Designing a minibinder against Entamoeba 26S proteasome regulatory subunit 9

The surface this binder covers combines several strands, the face of a helix and the loops around them, with charged side chains bordering hydrophobic ones. It belongs to the 26S proteasome non-ATPase regulatory subunit 9 of Entamoeba. All structures and binding outcomes here come from computer prediction, not from measurement.

Target sequence: MEHIKELQKERLRMEKRLEELTKYLNSPGIKDFKEVDEEGYPNPDGDMIISLRKIKHEFNCLKTDYKNLVDELTQSLYQIHEEALRYEQTNQQGEKITYDVQPLAIIKRIDSDSPAEKAGLQEGDIIIAFGGYKLKSDDKPLQKIAEITNQYTGTNGIEIDVTRKGEILRTKLYPDQYNEHPHCGFFIIPY

Starting binder: SSRIDEIIDFMIENYEDLEEVVERLGDEEFKADFYAMLAMGGIPKEEYDELYDELKALLEEARQ

The binder has 64 residues, and every residue mentioned with a number above 100 is the target's. The binder's first helix runs past Lys108, Arg109, Asp111, Phe187 and Pro190, while its second lies against Leu142, Ala146 and Ile188. Each design alters the parent sequence, meaning the best binder so far, and is compared with it.

Would N14R make the binder better? Probably not; it is predicted to be far worse. Asn14, in the first helix, only grazes Lys108, and the arginine variant has no reliable pose. A longer, positive side chain may be repelled by that lysine.

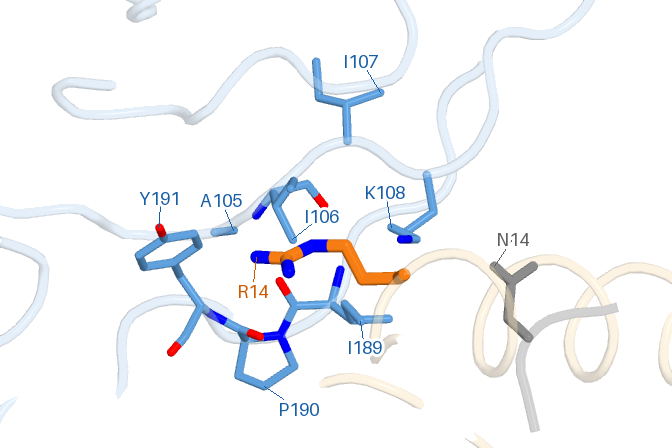
N14R overlaid on the parent's pose near Lys108 and Ile189, with the old side chain gray, the new one orange and target residues blue. Dashes in these pictures mark polar contacts in a single prediction; the text follows the consensus of the predictions, so the two can differ.

Is the G41I variant a stronger or weaker binder than its parent? Stronger, by prediction, and the substitution stays. Gly41, in the second helix, hardly reaches Tyr178 and His183, whereas isoleucine rests against Gly185, Phe186 and Phe187. It plausibly fills an empty hydrophobic space, outweighing some contacts lost from the first helix.

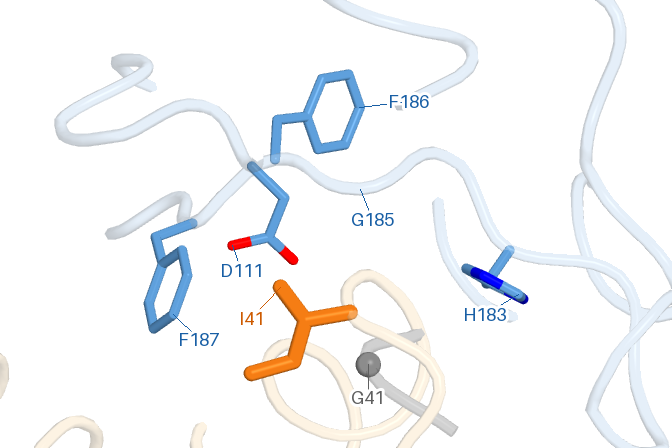
G41I beside Gly185, Phe186 and Phe187.

Does E29F favor or disfavor binding? It is predicted to disfavor it strongly. Glu29, in the second helix, brushes Lys140 and Gln143; with phenylalanine, the binder cannot be placed with confidence. An aromatic ring may suit these polar neighbors poorly.

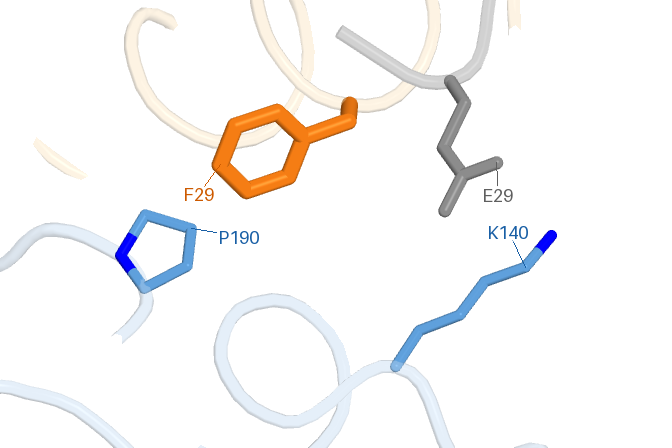
E29F overlaid on the parent's pose near Lys140 and Pro190.

Does A32E retain, exceed or fall short of the parent's binding? It exceeds it in the model and joins the parent sequence. Ala32, in the second helix, simply leans on Gln143. Glu32 forms a salt bridge with Lys140 and a backbone hydrogen bond to Gln143, suggesting that polar chemistry suits this spot.

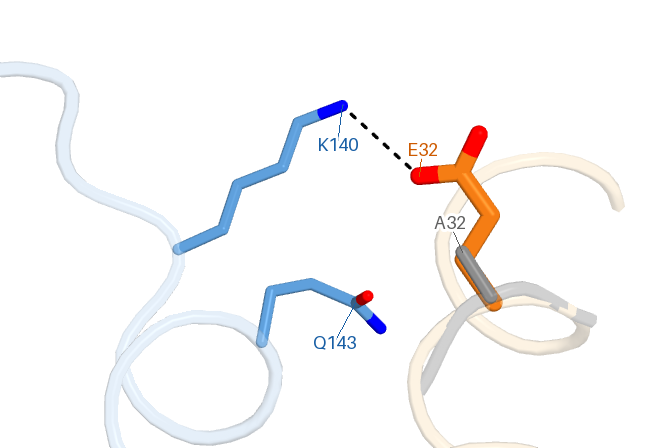
A32E with Lys140 and Gln143.

Would L25E/M40Q/E54V improve the binder? Probably, yes; predicted binding improves, and all three carry forward. Position 25 skims Pro190 either way, and position 54, in the third helix, makes no lasting contact. In the second helix, Gln40 gives up methionine's packing on Ile145 and Ala146 but adds a hydrogen bond to Thr149 and keeps one to the Cys184 backbone. That looks helpful, although no substitution is tested alone.

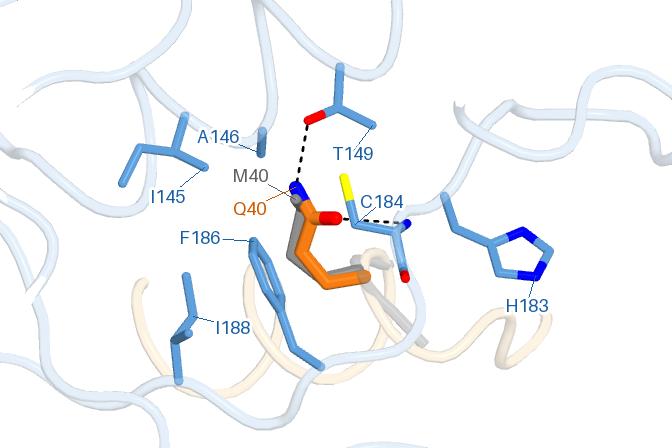
M40Q among Ile145, Ala146, Thr149, Cys184 and Phe186.

Is F10M stronger or weaker than the parent? Weaker, the model suggests. Phe10, in the first helix, lies against Lys108 and Phe187. Methionine keeps Phe187 but trades Lys108 for Arg109, and the salt bridge from Glu13 to Arg109 disappears. A flexible chain may fit here less well than the phenyl ring.

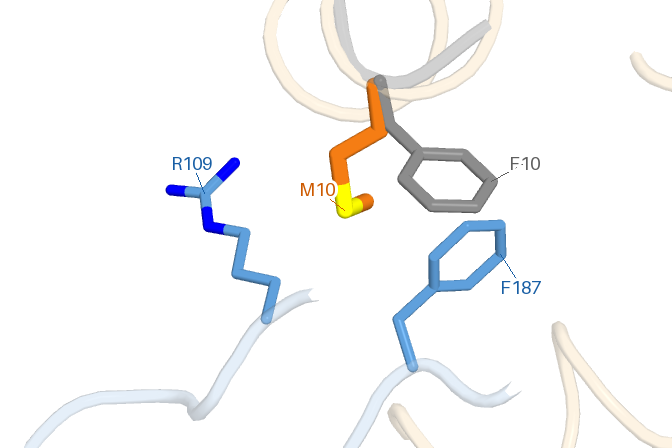
F10M near Arg109 and Phe187, with the parent overlaid on the new pose.

Does M37W help or hinder binding? It is expected to hinder it greatly. Met37, in the second helix, nestles against Phe187 and Ile188, and tryptophan leaves no dependable pose. Its rigid double ring is probably too bulky for the space.

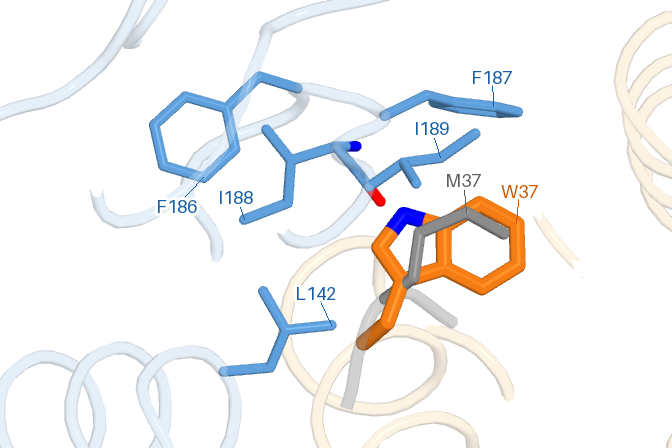
M37W beside Leu142, Phe187 and Ile188.

Does R24W match, beat or trail the parent? It trails far behind in predicted binding. Arg24, in the first helix, hydrogen bonds to the backbone of Tyr191, the target's last residue. Tryptophan yields no trustworthy pose, perhaps because it cannot reproduce that long polar reach.

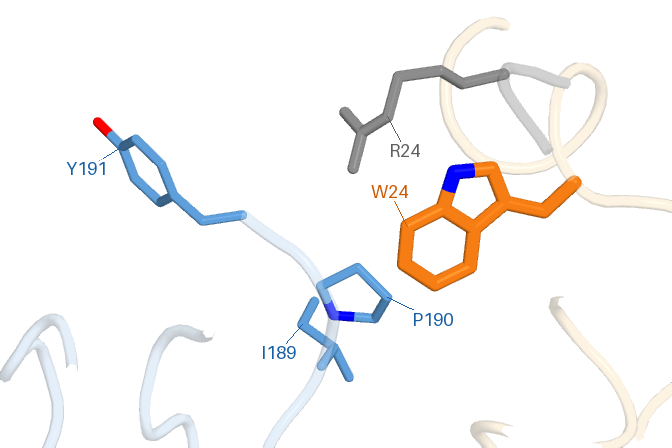
R24W overlaid on the parent's pose near Pro190 and Tyr191.

Would I41G make a better binder? Probably not; it looks far worse in the model. Packing on Phe186 and Phe187 gives way to faint contact with Tyr178 and Asn179, and the binder shifts. This supports the idea that Ile41 anchors the second helix.

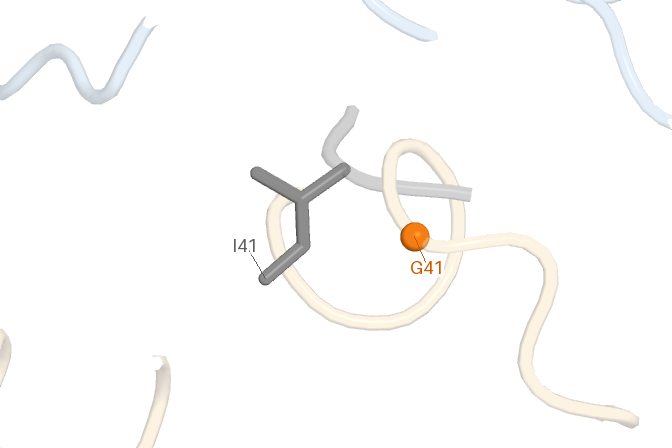
I41G with the parent overlaid on the new pose, and no target residue close enough to draw.

Is E32S a stronger or weaker binder? Much weaker, by prediction. Serine still touches Lys140 and hydrogen bonds to Gln143, but the salt bridge goes. So do the contacts of Met37 with Phe187 and Gln40 with Cys184, so the second helix may be less well seated.

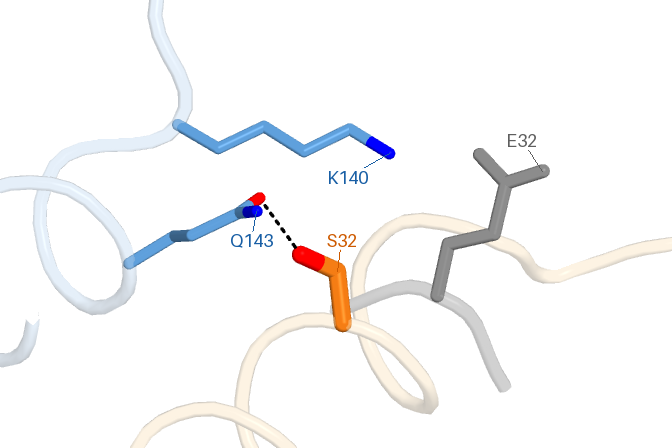
E32S near Lys140 and Gln143, with the parent overlaid on the new pose.

Does N14Y/D17L/E25T favor or disfavor binding? It strongly disfavors predicted binding. Tyr14 keeps the Lys108 contact and adds a hydrogen bond to Glu123, while Thr25 loses a marginal touch on Pro190. Leu17 meets Ile189 but forfeits aspartate's salt bridge with Lys108. That loss is a plausible cause, though these first-helix substitutions cannot be separated.

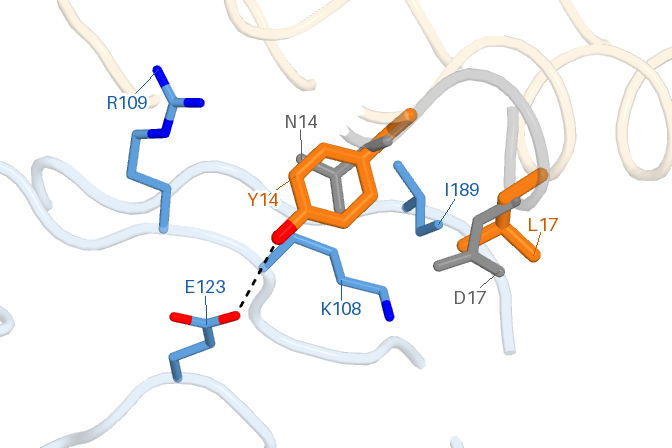
N14Y and D17L among Lys108, Arg109, Glu123 and Ile189.

Does D33A/Q40M/I41G retain, exceed or fall short of the parent's binding? It falls far short in the model. Ala33 keeps Pro190 but loses Leu142, Met40 returns to Ile145 and Ala146 without the Thr149 hydrogen bond, and Gly41 leaves both phenylalanines. Since I41G alone does similar damage, the other two are hard to judge.

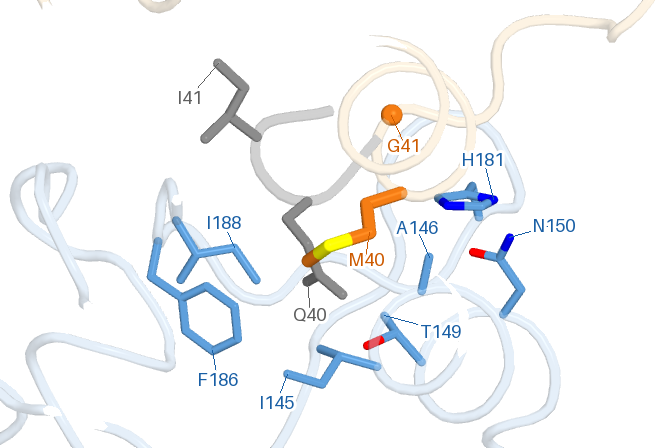
Q40M and I41G near Ile145, Ala146, Thr149 and Phe186.

Would I41A be an improvement? Probably not; the prediction is far worse. Alanine touches Phe187 but no longer Phe186, and Met37 and Gln40 each lose a contact. A methyl group seems too small to replace isoleucine.

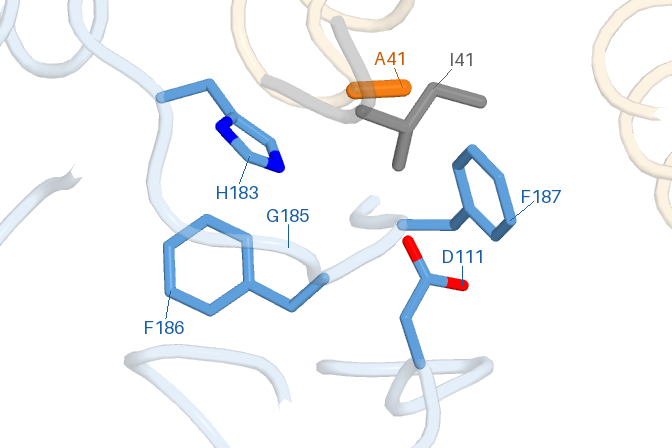
I41A beside Gly185, Phe186 and Phe187.

Is E32N stronger or weaker than the parent? Neither; it is predicted to be about on par, and Glu32 stays. Asparagine rests on Gln143 without the salt bridge or backbone hydrogen bond, so neither appears essential.

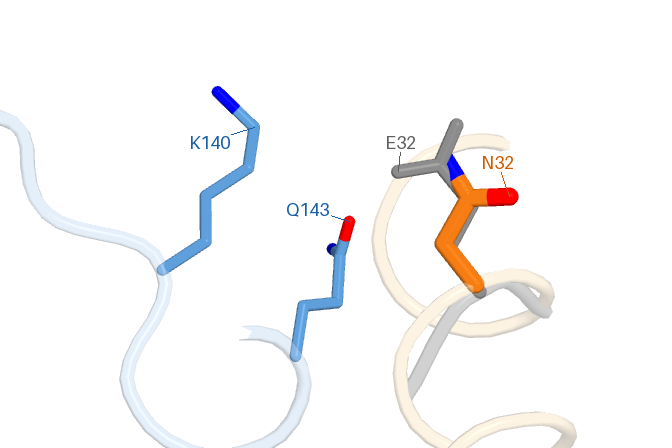
E32N with Lys140 and Gln143.

Does E32D help or hinder binding? It does neither in the model, and the parent is kept. Aspartate preserves the backbone hydrogen bond to Gln143 but does not bridge to Lys140. Position 32 seems to prefer polar side chains larger than serine, though the contacts do not fully explain why.

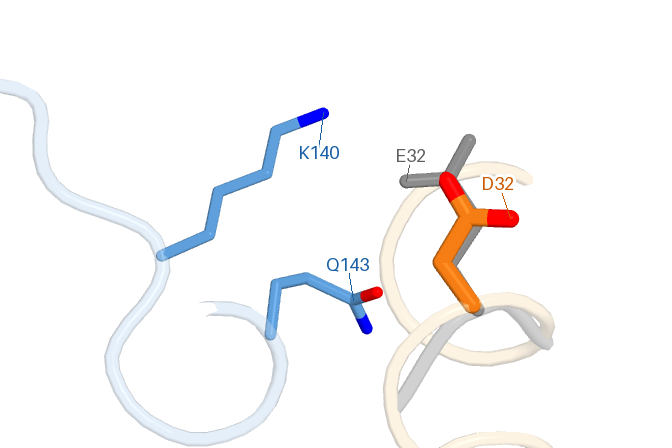
E32D with Lys140 and Gln143.

Does F10W/E25F/M37I match, beat or trail the parent? It trails badly in predicted binding. Trp10 holds Phe187 but loses Lys108, Phe25 finds no stable partner, and Ile37 swaps Ile188 for Leu142. Glu6 and Glu13 both lose their bonds to Arg109, hinting at a disturbed first helix, but no single substitution can be blamed.

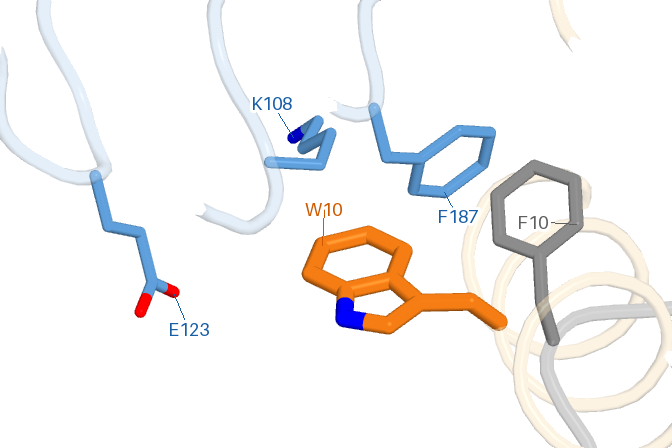
F10W near Lys108, Glu123 and Phe187, with the parent overlaid on the new pose.

Would R3V/E6Q/V21F make the binder better? Probably not; it is modelled as far worse, with no credible pose. In the parent's first helix, Arg3 pairs with Asp111, Glu6 makes a backbone hydrogen bond to Arg109, and Val21 sits on Pro190. Removing Glu6's charge near Asp111 might help, but losing the salt bridge or crowding Pro190 could outweigh that.

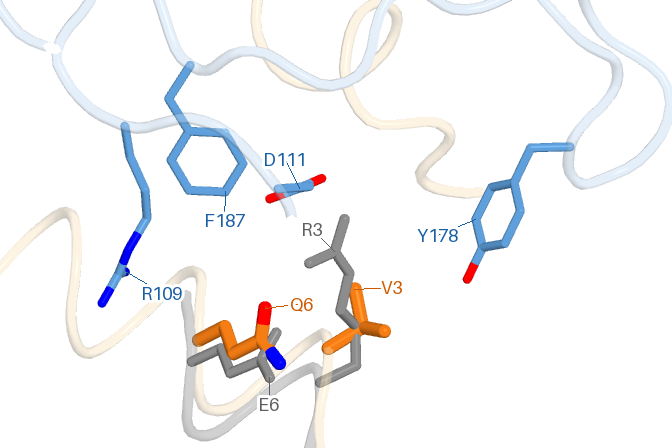
R3V and E6Q near Arg109, Asp111, Tyr178 and Phe187.

The best design overall carries L25E/A32E/M40Q/G41I/E54V. It has a confidently modelled interface and is predicted to bind far better than the starting sequence.

Final binder: SSRIDEIIDFMIENYEDLEEVVEREGDEEFKEDFYAMLAQIGIPKEEYDELYDVLKALLEEARQ

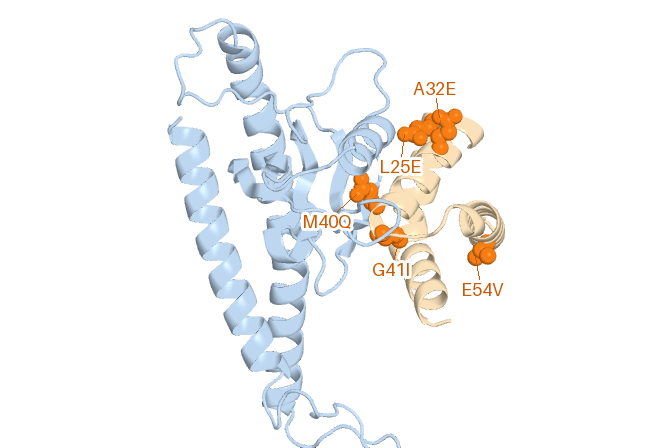
The final complex, with the target pale blue, the binder pale orange and side chains that differ from the start as orange spheres.

The predictions favor a well-fitted hydrophobic center around the target's Phe186, Phe187 and Ile188. The clearest requirement is a substantial side chain at binder position 41, where isoleucine far outperforms alanine and glycine. Phenylalanine at 10 and methionine at 37 complete this patch, while glutamine at 40 reaches Thr149 and Cys184, although its own contribution is uncertain.

Around that center, the predictions favor polar partners: glutamate, aspartate or asparagine at 32 near Lys140 and Gln143, and arginine at 24 for the Tyr191 backbone. The best design also pairs Arg3 with Asp111, Glu13 with Arg109 and Asp17 with Lys108, none of them tested alone. The modelled outcomes argue against shrinking position 41, using serine or alanine at 32, placing arginine at 14 beside Lys108, or adding tryptophan at 24 or 37 or phenylalanine at 29.